Interviewer: A methionine sits on a strand of our target, a DUF4232 domain-containing protein from Streptosporangiaceae, facing the first and third helices of an 80-residue minibinder.

The target is: MRLEKTTIKAAVAVTFGVAVVSFSATASATVSAAHRAPETPAVVCGPGYKVQRQAAFSGGVAYLLYNAGKQNACAVTFKTTKVGTRTLVWSAVDVKGAGVMKNEEITPLHTVPVYHAAPTGSWVKFSGGTKTADSGGGYEQIK

The starting binder, our first baseline, is: DDPANPKSEDEYKRVMRRGNRNLREIIRLAAIDPAAARRRARRLYYRYRRYARLAKRRGNEDAYYLYSSMAQIMKKEAEA

Co-folded model of the target and the binder:
């Protein structure tokens, strides 16, 4: 059963409803002086990476990003529960015929990015999760 | 550990983490010293190419794909 996005939609809607307070990419300026705009998946992966896909699970969101100029995929997973508490989170990218790259760590916020070479036209799947929940997307062609 | 010939799950994890760390360091270095970042990427490119060829000769398919991916990534960073 494919259930990638149905478990967390309320949390995602709140944080990215631009209104948050809340603009993750455009940074609503309602953040107090003690806080800065949170990192986004694109910032974490680095220059040139753009979000291609995302999939929510109970406790977080898995992201797949792509840098077309470097033909490189990046996966990160962001927590939406137990934020600030060190818990295990993981990310994976699988390029068809070229193996999987995976990283896991005990983190308060998100995984460090995991990268995989992905020439234009590669079939890429991604996933991310915790010990008890995960989500992702099956092979789709990167263009 | 022989990084050119990982066999256990833990050895593979360590190779992947080292490769991930090396790339992140090159990305960070590229922002402050692009020429140094390219030089480091070029050195890792040749190392990973060599490891991929050795893995293929040994029949270690997982290591071959791992180092082939790492080599291609470093090639792009060295050309940046």
């Amino acid at each position: 059963m494919r259930l990638e996005k149905t478990t967390i939609k309320a949390a995602v809607a709140v944080t990215f409803g631009v209104a948050v307070v809340s603009f993750s990419a455009t940074a609503s300026a309602t953040v107090s002086a003690a806080h800065r705009a949170p990192e986004t998946p694109a910032v974490v992966c680095g220059p040139g990476y753009k979000v291609q896909r995302q999939a929510a699970f109970s406790g977080g969101v898995a992201y797949l990003l792509y840098n077309a100029g470097k033909q490189n995929a990046c996966a990160v997973t962001f927590k939406t529960t137990k934020v600030g508490t060190r818990t295990l989170v993981w990310s994976a990218v699988d390029v068809k015929g070229a193996g999987v790259m995976k990283n896991e760590e005990i983190t308060p916020l998100h995984t460090v990015p995991v990268y995989h070479a992905a020439p234009t036209g590669s079939w890429v799947k991604f996933s991310g999760g915790t010990k008890t929940a995960d989500s992702g997307g099956g092979y789709e062609q990167i263009k | 550990d022989d990084p050119a010939n990982p066999k256990s799950e833990d050895e593979y994890k360590r190779v992947m983490r080292r490769g991930n760390r090396n790339l992140r360091e090159i990305i960070r270095l590229a922002a402050i010293d692009p020429a140094a970042a390219r030089r480091r990427a070029r050195r890792l490119y040749y190392r990973y190419r060599r490891y991929a060829r050795l893995a293929k000769r040994r029949g270690n398919e997982d290591a071959y794909y791992l180092y082939s991916s790492m080599a291609q990534i470093m090639k792009k960073e060295a050309e940046a």

Designer: The structures and binding changes we discuss are all computed predictions, with nothing measured at the bench.

Interviewer: The first candidate combines Arg17Lys, Tyr65Phe and Glu77Ser. Binder Arg17 grazes target Asn103 and Glu104, Tyr65 rests on target Gly97 and Ala98, and Glu77 forms a salt bridge with target Lys70. What happens?

Designer: Predicted affinity falls sharply, and no reliable complex emerges. Losing the salt bridge may matter, but the three effects can't be separated.

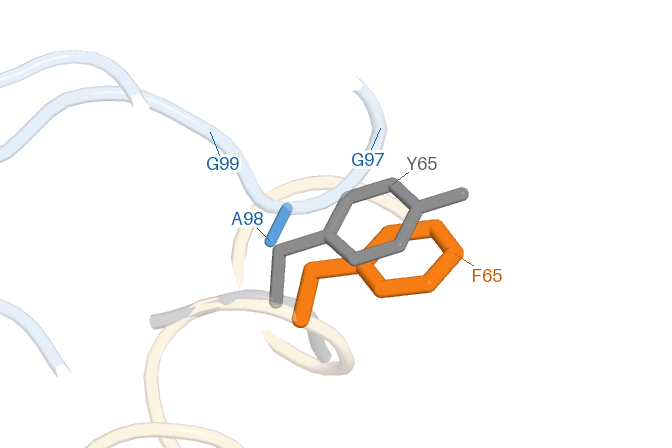
Tyr65Phe overlaid on the baseline near target Gly97, Ala98 and Gly99, with the old side chain gray, the new one orange and target residues blue. These views use one predicted model apiece and draw its polar contacts as dashes; the text counts only contacts that most of the models share.

Interviewer: What about Leu23Gln? This first-helix leucine lies against target Tyr115.

Designer: It is predicted to weaken binding greatly, leaving the binder's placement uncertain. The aromatic ring probably prefers a hydrophobic neighbour to a polar amide.

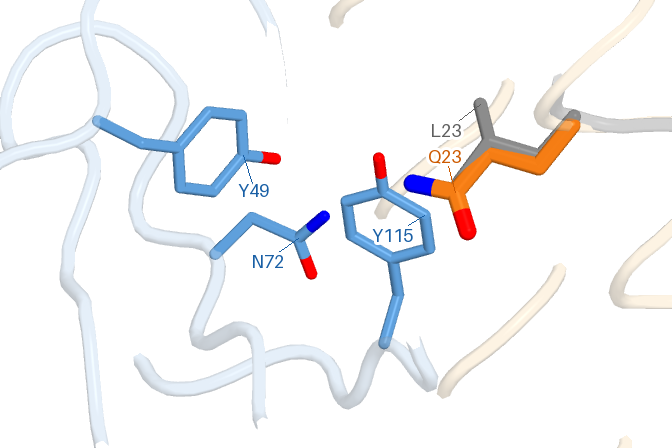
Leu23Gln overlaid on the baseline beside target Tyr49, Asn72 and Tyr115.

Interviewer: On the third helix, Ile73 nestles among target Asn72, Tyr115, His116 and Ala117. How does Ile73Glu fare?

Designer: The candidate is predicted to bind far more weakly, with no dependable docking. Burying a charge against those strands is likely costly.

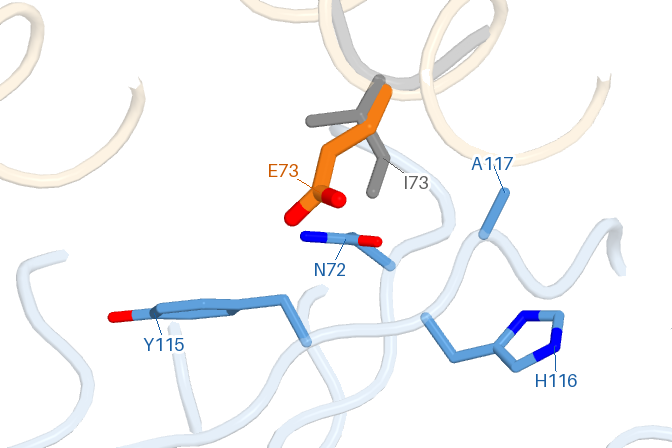
Ile73Glu in the baseline's pose, among target Asn72, Tyr115, His116 and Ala117.

Interviewer: Take Arg17Lys with Ile27His and Tyr65Ser. Binder Ile27 touches target Tyr115, while the other two meet the target near Glu104 and Ala98.

Designer: Together they are predicted to diminish binding severely. The bound arrangement is unresolved, so lost packing at binder positions 27 and 65 is only a possibility.

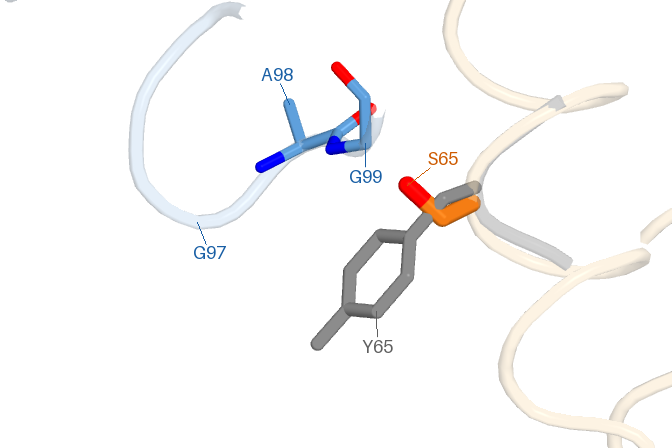
Tyr65Ser overlaid on the baseline near target Gly97, Ala98 and Gly99.

Interviewer: And Arg24Thr, Leu66Tyr and Ile73Asn? Binder Arg24 contacts target Val112 and Pro113, Leu66 meets that target methionine, Met101, and Ile73 covers the target's Tyr115 patch.

Designer: Predicted affinity falls steeply, without a trustworthy complex. A polar residue at 73 is again a suspect, though either companion could contribute.

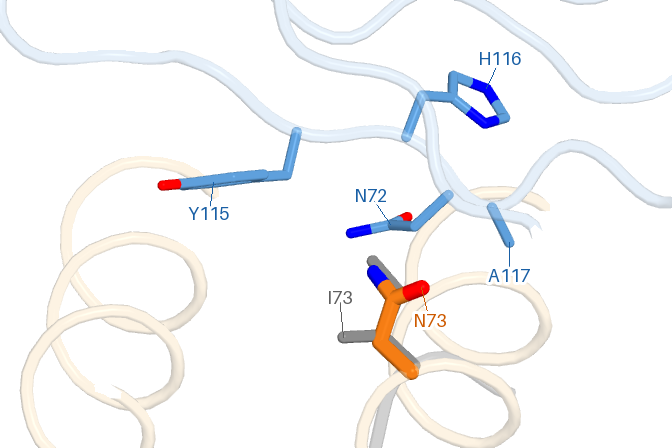
Ile73Asn in the baseline's pose, with target Asn72, Tyr115, His116 and Ala117.

Interviewer: Leu66Trp alone changes the leucine against target Met101. What follows?

Designer: It is predicted to bind much more weakly. Tryptophan still reaches Met101, but binder Met16 no longer does, suggesting that the bulky ring disrupts their shared packing.

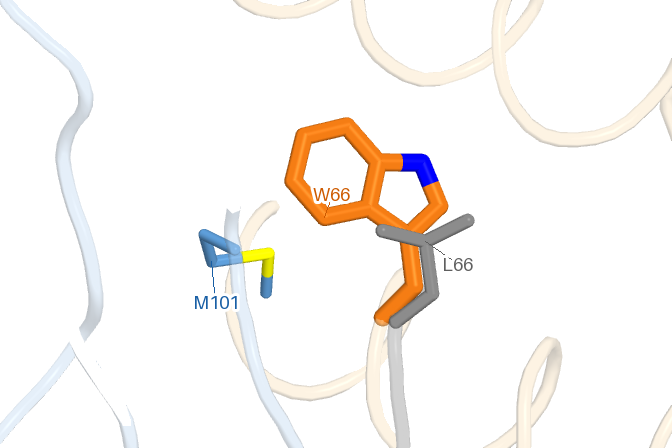
Leu66Trp beside target Met101.

Interviewer: And Leu66Met, at that same contact with target Met101?

Designer: This is predicted to strengthen binding, and it becomes the baseline. The Met101 contact stays, while binder Met16 gains target Lys102 and binder Tyr65 gains target Gly99. A flexible, unbranched chain may let the neighbouring residues settle into place.

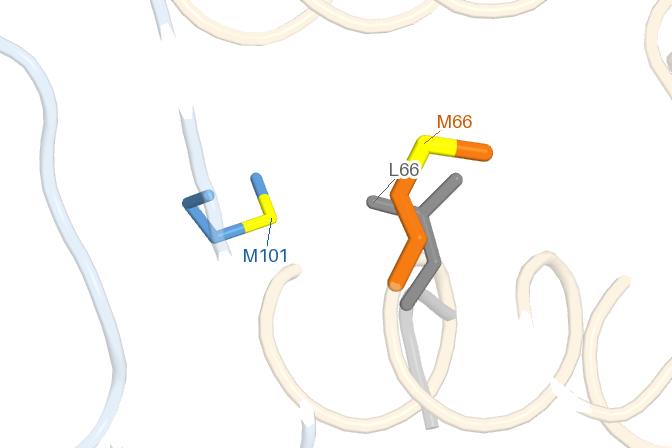
Leu66Met beside target Met101.

Interviewer: Binder Asn20 hydrogen-bonds to the backbone of Pro113, in a target loop. What does Asn20Leu do?

Designer: It is predicted to diminish binding greatly, and the binder finds no clear seat. Leucine is similar in size, but its side chain cannot make that hydrogen bond, which probably explains the loss.

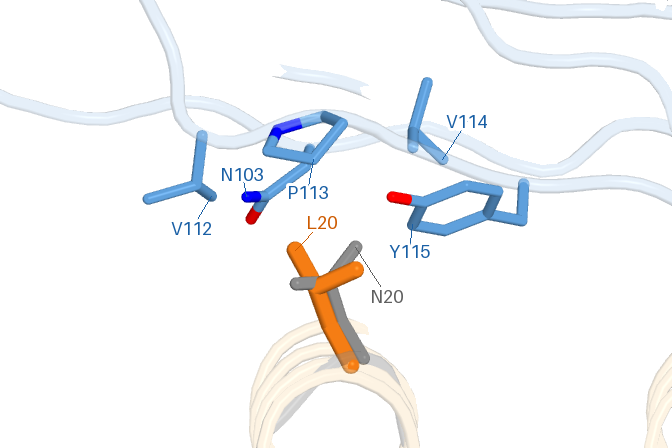
Asn20Leu overlaid on the baseline near target Asn103, Val112 and Pro113.

Interviewer: Consider Met16Lys, Asn20Tyr and Ser69Ile. Binder Met16 touches target Met101 and Lys102, Asn20 bonds to target Pro113, and Ser69 hydrogen-bonds to target His116 and the Ala117 backbone.

Designer: Predicted affinity falls a long way, with no convincing complex. Larger side chains at two hydrogen-bonding positions could be responsible, as could the new charge.

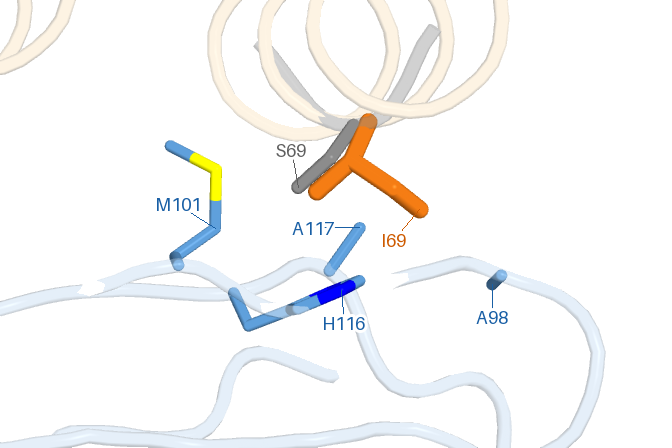
Ser69Ile in the baseline's pose, near target Ala98, Met101, His116 and Ala117.

Interviewer: How about Met16Gln, Ser69Asn and Ala80Gln? The first two positions have those same partners, and the binder's terminal Ala80 just brushes target Lys70.

Designer: The candidate is predicted to bind more weakly. Gln16 keeps target Met101 and bonds to the Lys102 backbone, Asn69 retains serine's hydrogen bonds while pressing on target Met101 and His116, and Gln80 leans on target Lys70. However, binder Met70 loses Met101, and that hydrophobic contact may be worth more than the additions.

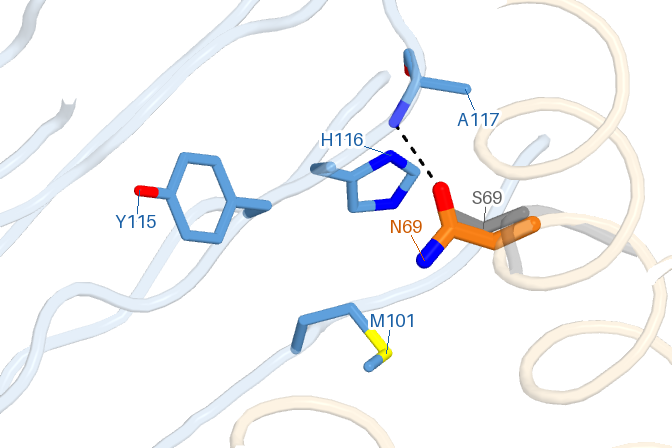
Ser69Asn with target Met101, Tyr115, His116 and Ala117.

Interviewer: Met16Tyr and Met66Val change two residues touching target Met101, and Ser69Thr joins them opposite target His116 and Ala117. What is the result?

Designer: The trio is predicted to weaken binding drastically, and its position on the target is unclear. Rigid or branched side chains may fit poorly here, but none can be singled out.

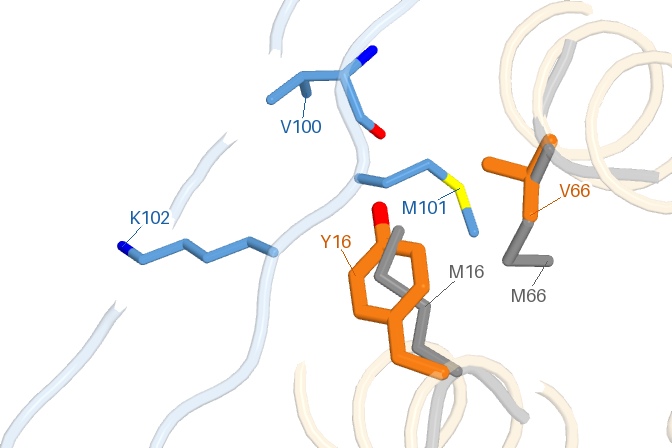
Met16Tyr and Met66Val overlaid on the baseline beside target Val100, Met101 and Lys102.

Interviewer: Now Pro3Phe, Leu23Ile and Glu77Leu. Pro3, in a binder loop, has no lasting target contact, Leu23 meets target Tyr115, and Glu77 pairs with target Lys70.

Designer: This one is predicted to bind far more weakly, with no settled arrangement. The missing charge pair and altered branching at 23 are both plausible causes.

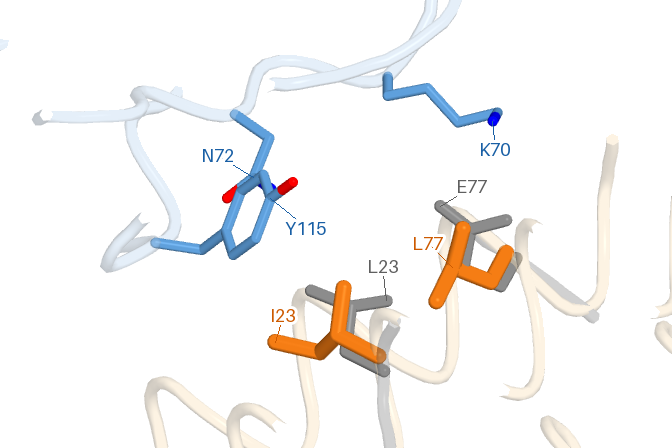
Leu23Ile and Glu77Leu in the baseline's pose, near target Lys70, Asn72 and Tyr115.

Interviewer: What of Ser69Ile by itself, replacing the hydroxyl that bonds to target His116 and Ala117?

Designer: Predicted affinity falls heavily, and the docking becomes unreliable. Isoleucine cannot supply those bonds and probably crowds the strand too.

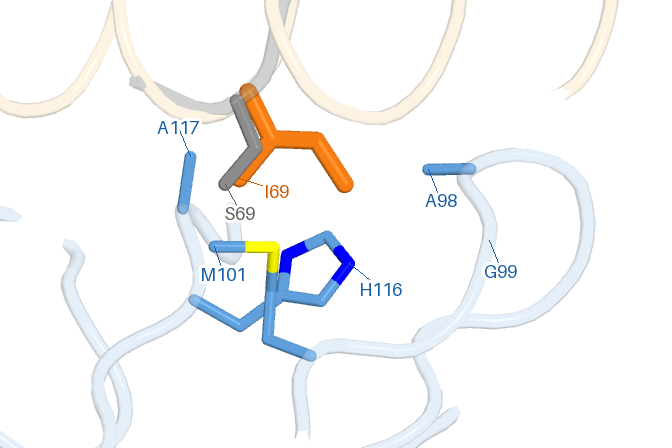
Ser69Ile overlaid on the baseline near target Met101, His116 and Ala117.

Interviewer: Suppose we combine Leu23Met, Ile73Asn and Lys76Gln. Binder Leu23 and Ile73 share target Tyr115, and Lys76 lies along target Lys70 and Gln71.

Designer: They are predicted to diminish binding markedly, leaving no credible complex. That fits the other polar replacements of Ile73, although this candidate doesn't isolate it.

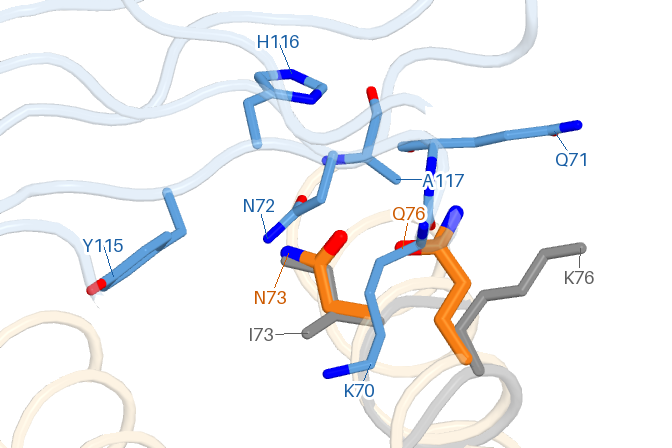
Ile73Asn and Lys76Gln in the baseline's pose, near target Lys70, Gln71, Asn72 and Tyr115.

Interviewer: Binder Tyr65 now rests on target Ala98 and Gly99. What comes of Tyr65Lys?

Designer: It is predicted to boost binding, and it joins Met66 in the baseline. Lysine touches the same residues, perhaps using its hydrocarbon stem in place of the ring. The contacts alone don't explain the gain.

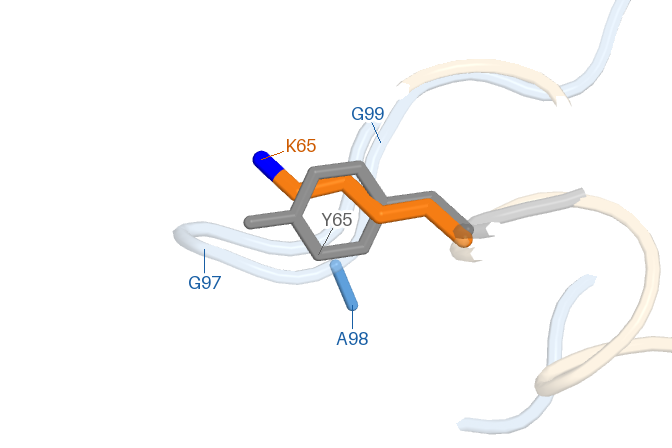
Tyr65Lys beside target Gly97, Ala98 and Gly99.

Interviewer: And Asp62Arg, reversing the charge of a third-helix residue with no consistent target contact?

Designer: Predicted affinity is essentially unchanged, so the baseline stays. Arginine finds no regular partner on the target either, which is probably why.

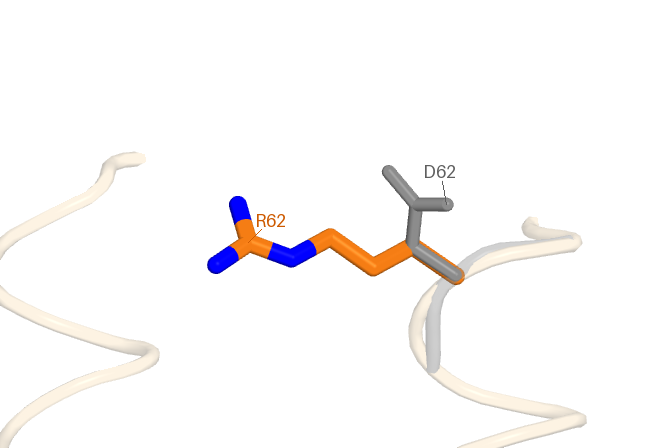
Asp62Arg, with no target residue near enough to show.

Interviewer: What if Asp62Arg comes with Asn20Thr and Leu23Met? Binder Asn20 bonds to target Pro113, and Leu23 sits against target Tyr115.

Designer: Predicted affinity rises, and all three substitutions carry forward. Thr20 keeps the backbone bond, adds a hydrogen bond to target Asn103 and fits against target Val112 and Pro113. Met23 retains target Tyr115, while Arg62 remains unengaged. Binder Met16 lets go of target Lys102, and binder Arg24 of target Val112. Threonine's mix of hydroxyl and methyl may suit this spot, but its effect can't be separated from methionine's.

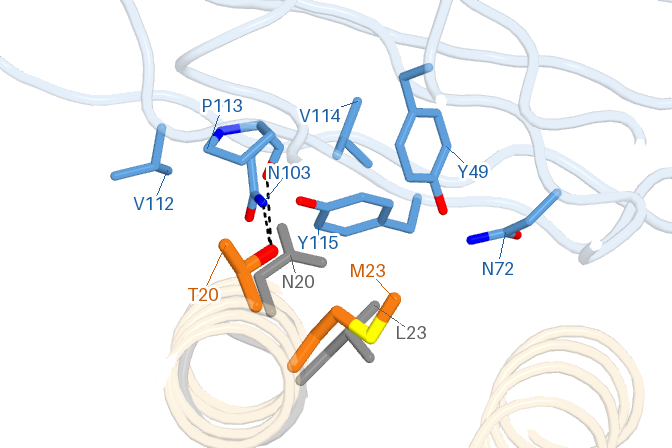
Asn20Thr and Leu23Met with target Asn103, Val112, Pro113 and Tyr115.

Interviewer: Which design comes out best overall?

Designer: The one carrying Asn20Thr, Leu23Met, Asp62Arg, Tyr65Lys and Leu66Met. It is predicted to bind far more tightly than the start, with a confidently modelled interface.

Its sequence is: DDPANPKSEDEYKRVMRRGTRNMREIIRLAAIDPAAARRRARRLYYRYRRYARLAKRRGNERAYKMYSSMAQIMKKEAEA

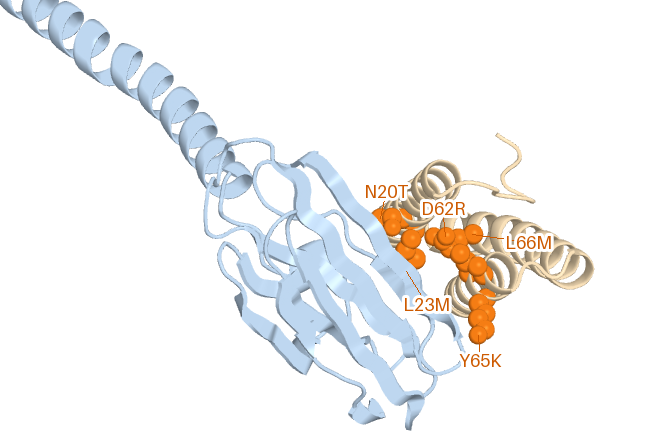
The final complex, with the target pale blue, the binder pale orange and side chains that differ from the start as orange spheres.

Interviewer: So what does this target want from a binder?

Designer: The predictions favor two hydrophobic patches: binder methionines at 16, 66 and 70 around target Met101, and binder Met23 and Ile73 against target Tyr115. They also favor small hydrogen-bonding side chains that reach the target's backbone, threonine at 20 and serine at 69. At the edges, lysine is preferred to tyrosine at binder position 65, and the best model keeps salt bridges from binder Lys13 and Glu77 to target Glu104 and Lys70, though neither is tested alone.

The single substitutions argue against glutamine at 23, glutamate at 73, tryptophan at 66, and purely hydrophobic replacements at 20 or 69.